# Reviewing a minibinder for an Asteroideae phytocyanin domain

The starting design is a 64-residue minibinder that lays three strands against a phytocyanin domain, a cupredoxin from Asteroideae.

Target sequence: MTPFNFNMLMFMAMLVAPMALATQHVVGDNDGWSNPRYPEFYAEWASLHTFNVGDTLFFNFTKEAHDVAEVPQEAYDQCHTEGAKVIIKSAGAVKLTSCGAHHYISTRKGDCETHQKVALYVQPSSV

Starting design: MQYKYKIVLFIDSKLFKSRKDVEKFAEEIAKILEKLGFDVEPFIVTIDEESVTIFIFFRRRDEQ

Predicted complex (target, then binder):
């Protein structure tokens, strides 16, 4: 019967386990995912954030006006949308599942060419 | 292995004649940081007709 015991202490220790550290990043903050006023807008936004594996990106846009595709660097630079992997077509979250560089564009006509695109670096694991 | 510091450069693309020139510019900055005792990771370079954006990620060499 001595339950004040070893089991309760281990149980309490497990309950103190760190809460999820994931952050949701709202792409473009209050301006959301749209044609930016100046070319550097999303690069500037990204520069103010630290991205970790497990974080999410929230792309806020009007349904059917835009989309989100993840593309290789060359397609990102050239706004080559043919064969792009569209991951969401309405406002929503995209989870960052790997470290390194990630490149996102809108594939809708003219969007990428008006700099509706964002490149970011996801930090490697701390361990 | 996290890179706690970064330099972000927004540069008029007219200052460079090619992507190779941009990459060389970024490499020279990385060399300076390495001489100052930082580890420098590969950077993100994006180029279009109007602007060049360079992200350089680094950390002190004695950090985890």
């Amino acid at each position: 019967m001595t339950p004040f015991n070893f089991n309760m202490l281990m149980f309490m220790a497990m309950l103190v386990a760190p809460m999820a550290l994931a952050t949701q990043h709202v792409v473009g903050d209050n301006d959301g995912w749209s044609n930016p006023r100046y070319p550097e807008f999303y690069a500037e936004w990204a520069s103010l954030h630290t991205f970790n594996v497990g974080d999410t990106l929230f792309f806020n846009f009007t349904k059917e006006a835009h989309d989100v595709a993840e593309v290789p660097q060359e397609a990102y630079d050239q706004c080559h949308t043919e064969g792009a992997k569209v991951i969401i077509k309405s406002a929503g979250a995209v989870k960052l599942t790997s470290c390194g560089a990630h490149h996102y564009i809108s594939t809708r006509k003219g969007d990428c060419e008006t700099h509706q695109k964002v490149a970011l670096y996801v930090q490697p694991s701390s361990v | 292995m996290q890179y706690k510091y970064k330099i972000v450069l927004f540069i008029d693309s007219k200052l460079f004649k090619s992507r190779k020139d941009v990459e060389k510019f970024a490499e020279e900055i990385a060399k300076i940081l390495e001489k100052l005792g930082f580890d420098v990771e590969p950077f993100i370079v994006t180029i279009d007709e109007e602007s060049v954006t360079i992200f350089i990620f680094f950390r002190r060499r004695d950090e985890q």

Binder F10, V8 and F55 cover the target's helical stretch around A43 to S47, and binder K6 hydrogen-bonds to the backbone of target S47 and H49. Binder I44 rests on a hydrophobic strand patch of target A101, A119, L120 and Y121, with binder E41 and F57 also against Y121. Binder Q2 and Y3 meet the target's Q123 loop, while binder R19 forms a salt bridge with target D77.

All structures and binding effects here come from evaluating computer models, not from measurement.

## 1. I44->Y

Computed binding goes down with I44->Y. The binder's isoleucine sits on target A101, A119, L120 and Y121, and a longer, hydroxyl-bearing ring may fit there poorly. The mutant cannot be placed reliably, so that explanation is tentative.

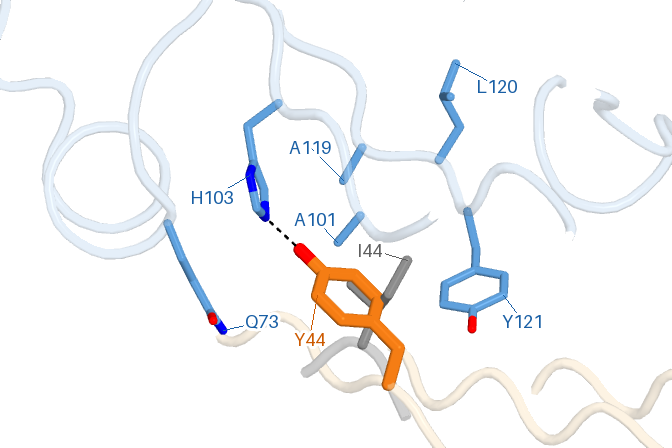
I44->Y near target A101, A119, L120 and Y121, with the old side chain gray, the new one orange and target residues blue. Only one of the repeated predictions is pictured each time, with dashes for its possible hydrogen bonds; the text counts only contacts that most of the models share.

## 2. F10->I

The F10->I mutant is expected to be a weaker binder, and its position on the target is uncertain. Binder F10 spreads across target E40, A43 and E44. A flat ring probably covers this helical surface better than a short, branched side chain.

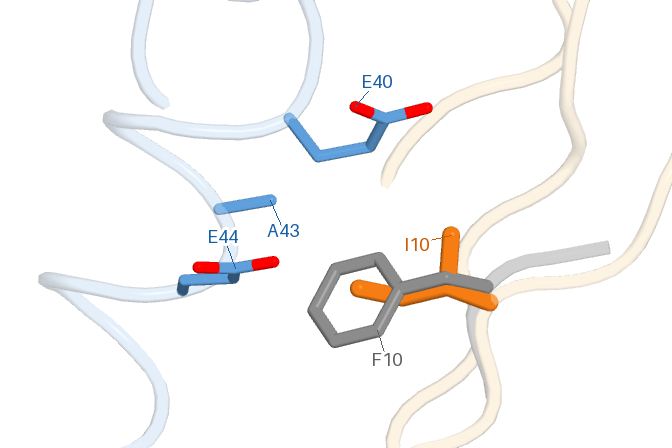
F10->I beside target E40, A43 and E44.

## 3. K6->Q + S51->Y

K6->Q + S51->Y is predicted to diminish binding. Glutamine removes the charged amine that binder K6 offers the backbone of target S47 and H49, while tyrosine adds bulk where binder S51 only grazes target E40. No dependable pose emerges, and either substitution could be responsible.

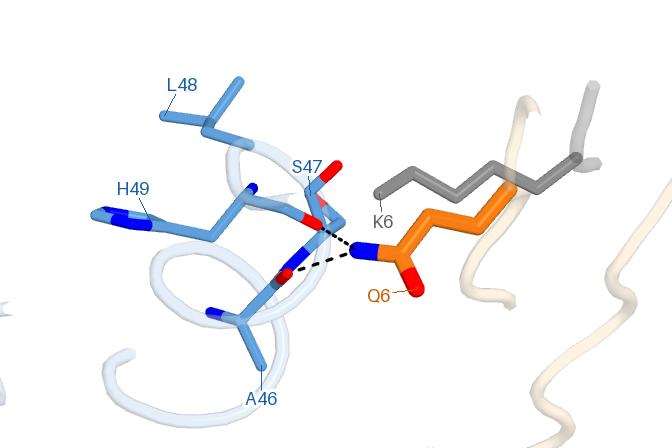
K6->Q beside target S47 and H49.

## 4. T46->L + F55->Q

With T46->L + F55->Q, the modelled interaction gets stronger, and this becomes the working design. Binder position 46 moves from target Y76 to E40 and A43. Binder Q55 only brushes target A46 and S47, which the phenylalanine covered.

Contacts also shift elsewhere: binder F43 settles onto target A101, A119 and L120, binder I44 leaves L120 and Y121, and binder F10 leaves target A43. The gain may come from this reseating, but neither substitution can be credited alone.

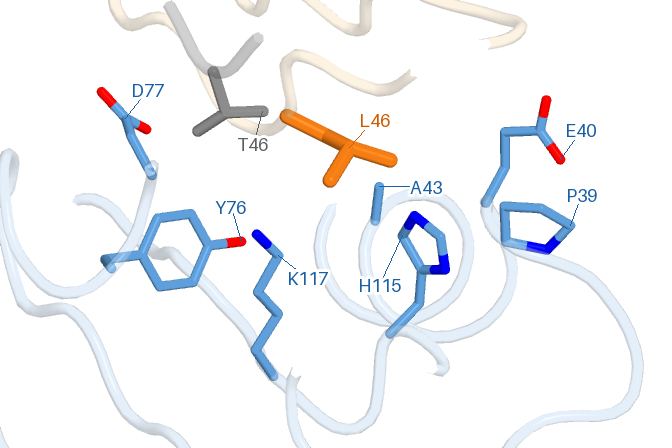
T46->L among target E40, A43 and Y76.

## 5. M1->Y

Computed binding drops sharply with M1->Y, leaving no trustworthy pose. The binder's methionine has only a glancing contact with target P124, so the contacts do not explain a loss this large.

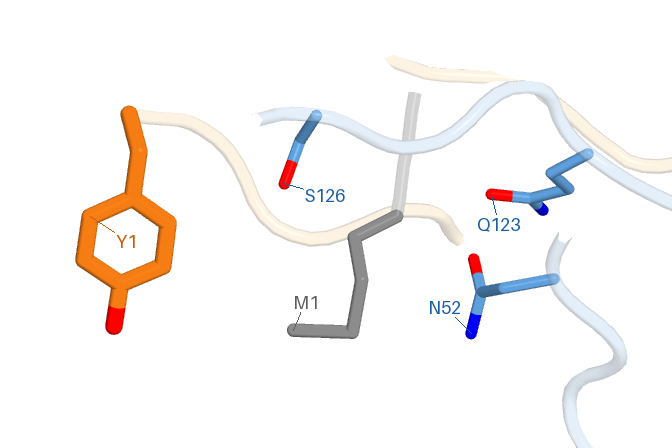
M1->Y near target N52, Q123 and S126, overlaid on the earlier design's pose.

## 6. K6->I + F10->L

K6->I + F10->L is expected to make a much weaker binder. Isoleucine's side chain cannot replace binder K6's hydrogen bonds to the backbone of target S47 and H49, and leucine removes the binder's ring from target E44. Both are plausible costs, though the mutant's placement is unresolved.

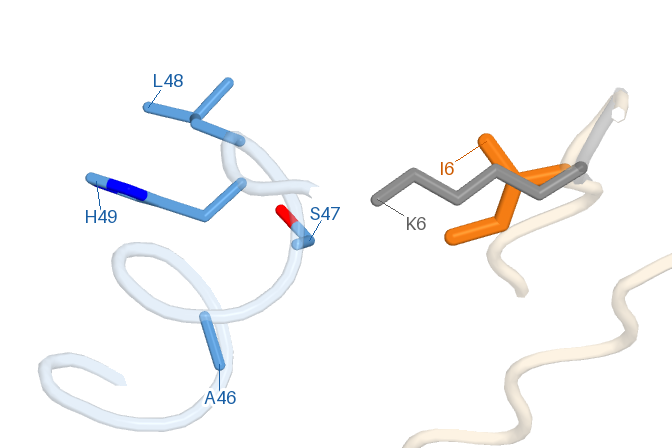
K6->I near target S47 and H49, overlaid on the earlier design's pose.

## 7. Q2->R + Y3->E

The modelled interaction gets weaker with Q2->R + Y3->E. Beforehand, binder Q2 skims target Q123 to S126, and binder Y3 lies against target Y121 and Q123, with a backbone hydrogen bond to the latter. The mutant adopts another pose in which neither new residue keeps a lasting contact. This uncharged patch may have little to offer charged side chains.

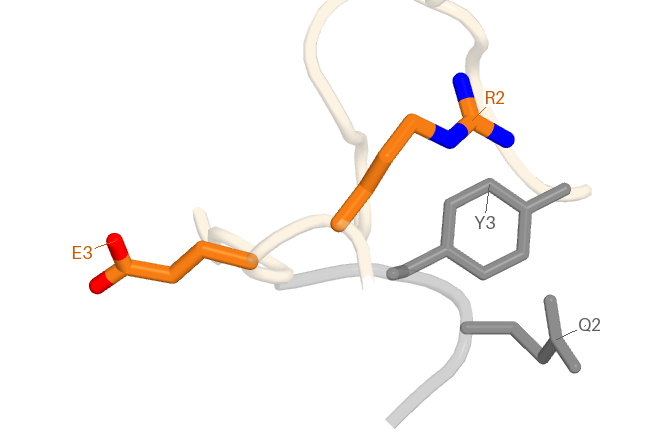
Q2->R + Y3->E with the old binder overlaid on the new pose and no target residue close enough to draw.

## 8. F43->Y + L46->F

For F43->Y + L46->F, computed binding goes down and the pose becomes doubtful. Binder F43 covers target A101, A119, L120 and Y121, where an added hydroxyl may lack a partner. A ring replacing binder L46 could also crowd target E40 and A43.

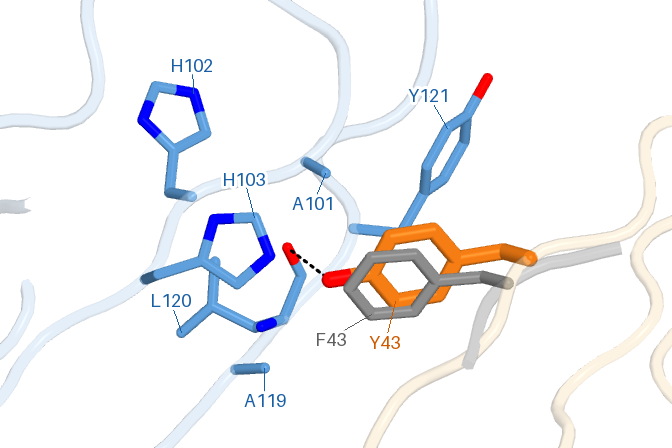
F43->Y beside target A101, A119, L120 and Y121.

## 9. T53->V

T53->V is predicted to boost binding greatly and is carried into the working design. Both binder side chains touch target A43, but valine swaps a hydroxyl for a methyl at almost the same size. That likely suits alanine, whose side chain cannot hydrogen-bond.

Nearby, binder I47 gains target P39 and E40, and binder Q55 settles on target S47. Binder V45 loses target A43 and its backbone hydrogen bond to target Y76, while binder L46 leaves E40.

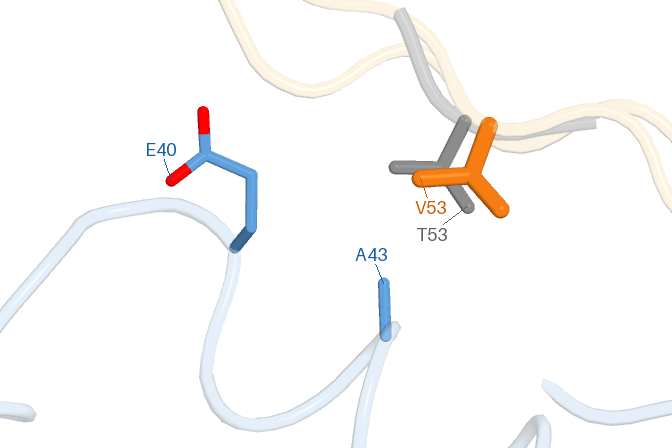
T53->V beside target E40 and A43.

## 10. Q2->E + K6->A

Q2->E + K6->A makes the modelled interaction much weaker, with no credible placement. Binder Q2 hydrogen-bonds to target N52 and rests on Q123, and glutamate lacks its amide donor. Alanine removes binder K6's reach to the backbone of target S47 and H49. Losing either polar link could contribute.

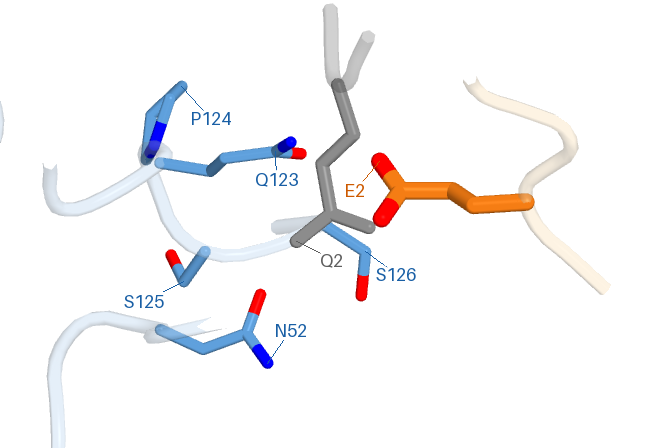
Q2->E near target N52 and Q123, overlaid on the earlier design's pose.

## 11. Y3->R

The Y3->R mutant is expected to be a far weaker binder, and its pose is unsettled. Binder Y3 lies on target Y121 and hydrogen-bonds through its backbone to target Q123. Arginine retains the backbone atoms, so the lost ring or added charge is the likelier cause.

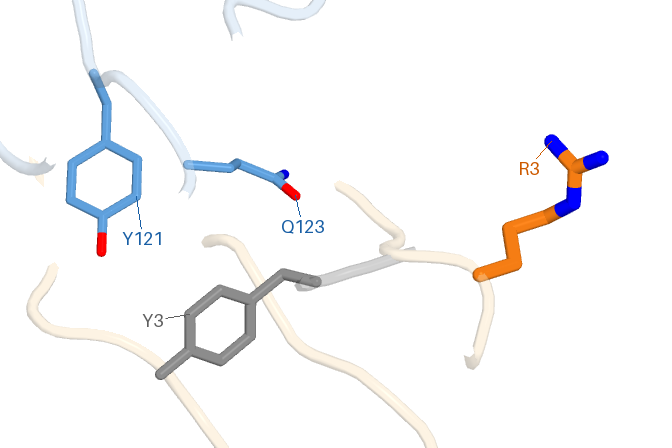
Y3->R near target Y121 and Q123, overlaid on the earlier design's pose.

## 12. F43->M + S51->N

Computed binding falls steeply with F43->M + S51->N. Binder M43 touches the same four target residues as the phenylalanine, and binder N51 keeps the hydrogen bond to target E40 but no longer nestles against it. Among other shifts, binder V45 trades target A119 for A43, and binder I47 leaves target P39 and E40. Flexible methionine may cover the patch less snugly, though the contacts do not clearly account for the size of the drop.

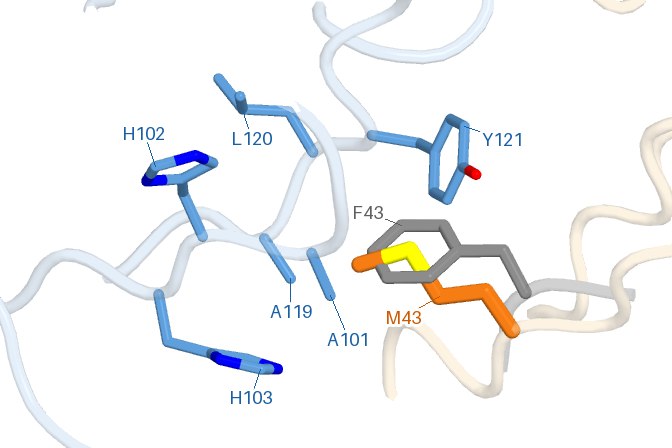
F43->M beside target A101, A119, L120 and Y121.

## 13. K6->S + F57->Q

K6->S + F57->Q is predicted to diminish binding severely. Serine is probably too short for binder K6's bonds to the backbone of target S47 and H49, and glutamine removes the binder's ring from target Y121. The pose is unreliable, and the two effects cannot be separated.

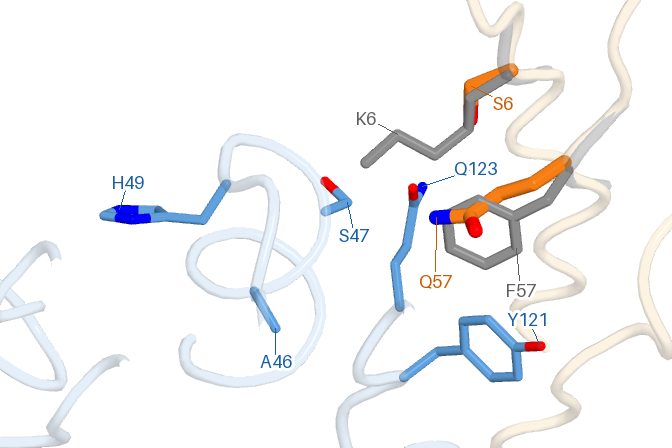
K6->S + F57->Q near target S47, H49 and Y121, overlaid on the earlier design's pose.

## 14. S13->G + V45->A

Computed binding goes up with S13->G + V45->A, and the working design takes both. Binder position 13 has no stable target contact before or after. Binder position 45 gives up target A119 and regains the backbone hydrogen bond to target Y76.

Binder D48 also hydrogen-bonds to target H115, and binder L46 returns to target E40 as binder I47 leaves P39 and E40. Alanine may let the strand sit more favorably, but glycine could contribute indirectly.

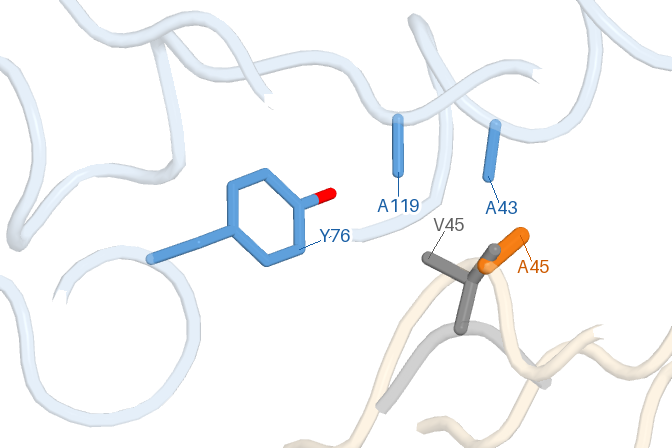
V45->A among target A43, Y76 and A119.

## 15. Y3->W + V53->A

Y3->W + V53->A leaves predicted binding about the same and is not kept. Binder W3 retains the backbone bond to target Q123 and the contact with P124, while its packing shifts from Y121 to Q123. Binder A53 scarcely reaches target A43, which binder F10 now touches. Both substitutions may be tolerated, or their effects may cancel.

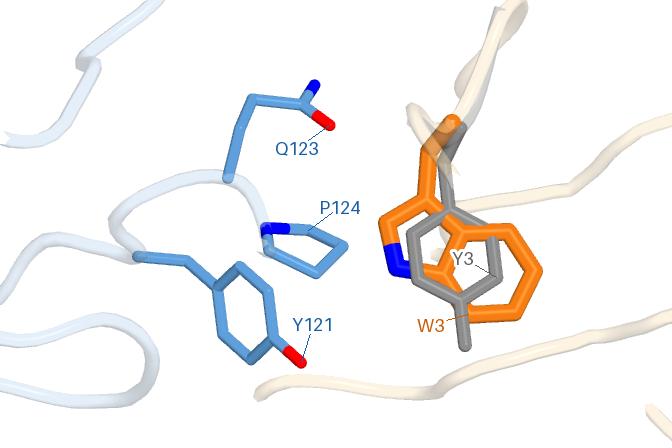
Y3->W beside target Y121, Q123 and P124.

## 16. M1->L

The modelled interaction is essentially unchanged by M1->L, so methionine stays. The binder's first residue moves from target S126 to V127, apparently trading one peripheral contact for a comparable one.

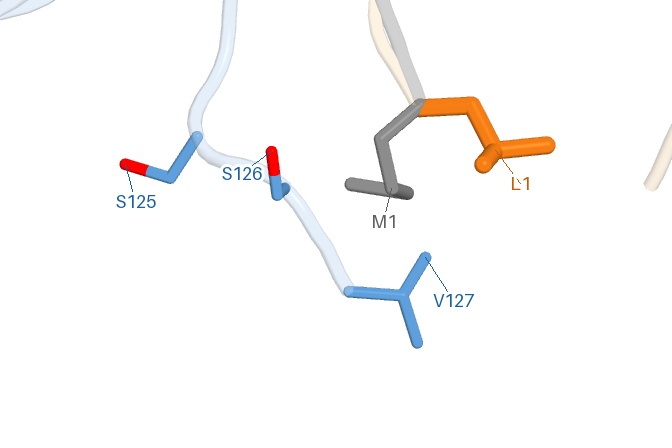
M1->L beside target S125, S126 and V127.

## 17. A45->Y + S51->R

A45->Y + S51->R is expected to give a weaker binder. Binder Y45 keeps the backbone bond to target Y76 and adds contacts with target A43, A46, S47 and A119. Binder R51 replaces a hydrogen bond to target E40 with a salt bridge, while binder Q55 loses target S47. The added contacts bring no net predicted gain, perhaps because the larger side chains strain the fit.

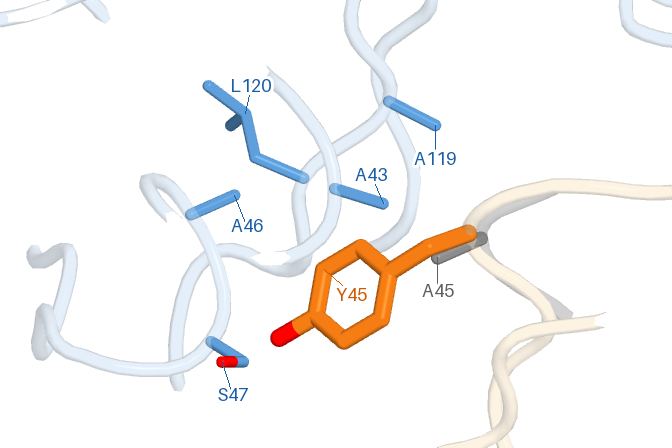
A45->Y among target A43, A46, S47 and A119.

## 18. S51->H + F57->I

With S51->H + F57->I, the modelled interaction gets weaker. Binder H51 touches target P39 and E40 but lacks serine's hydrogen bond, while binder I57 stays on target Y121. Binder A45 loses its bond to target Y76, and binder L46 shifts from target E40 to D77. The lost hydrogen bonds may outweigh new packing by binder Y3 and F10.

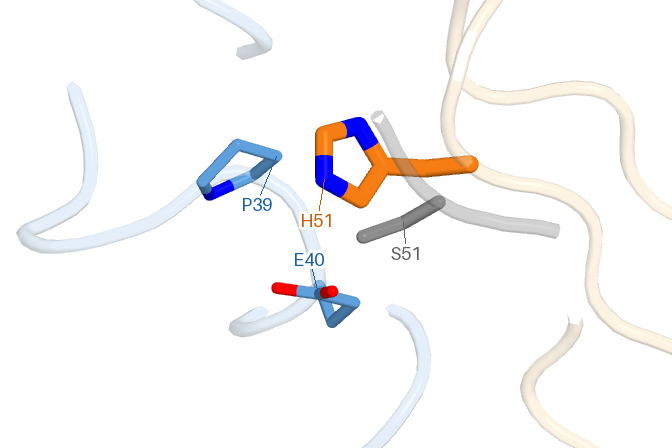
S51->H beside target P39 and E40.

## The resulting design and what the predictions favor

The best design is mutant 14, carrying S13->G + V45->A + T46->L + T53->V + F55->Q. It is predicted to bind far more strongly than the start, with a confidently modelled interface.

Final sequence: MQYKYKIVLFIDGKLFKSRKDVEKFAEEIAKILEKLGFDVEPFIALIDEESVVIQIFFRRRDEQ

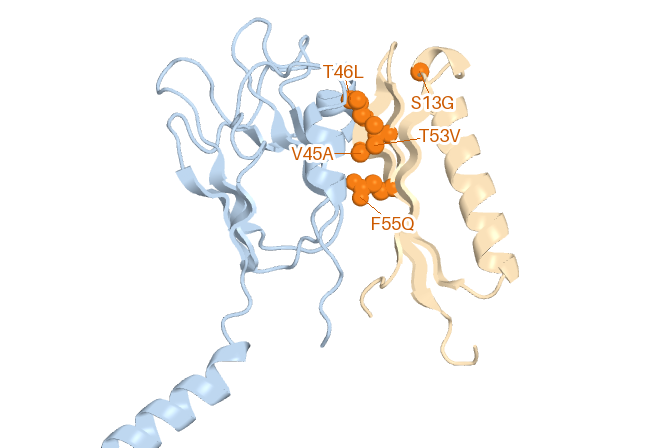
The whole final complex, with the target pale blue, the binder pale orange and side chains that differ from the start as orange spheres.

The predictions favor close nonpolar packing on two target surfaces. On the helical stretch, binder V53 meets target A43, the clearest single gain, while binder F10 and L46 lie against target E40. On the strand patch, binder F43 covers target A101, A119, L120 and Y121, with binder F57 also on Y121. An aromatic residue at binder position 3 suits the target's Y121 to P124 segment.

The favored polar links join binder K6 to target S47's backbone, binder S51 to target E40, binder Q2 to target N52, and the backbone of a small binder A45 to target Y76. Binder R19 with target D77 and binder D48 with target H115 are also present, though never varied.

The models argue against charge at binder position 3, tyrosine at binder position 1, enlarging binder S51, and replacing binder K6, F10, F43 or F57. Most of that evidence comes from paired substitutions, so the Y3, M1 and F10 lessons, each backed by a single substitution, are the easiest to attribute.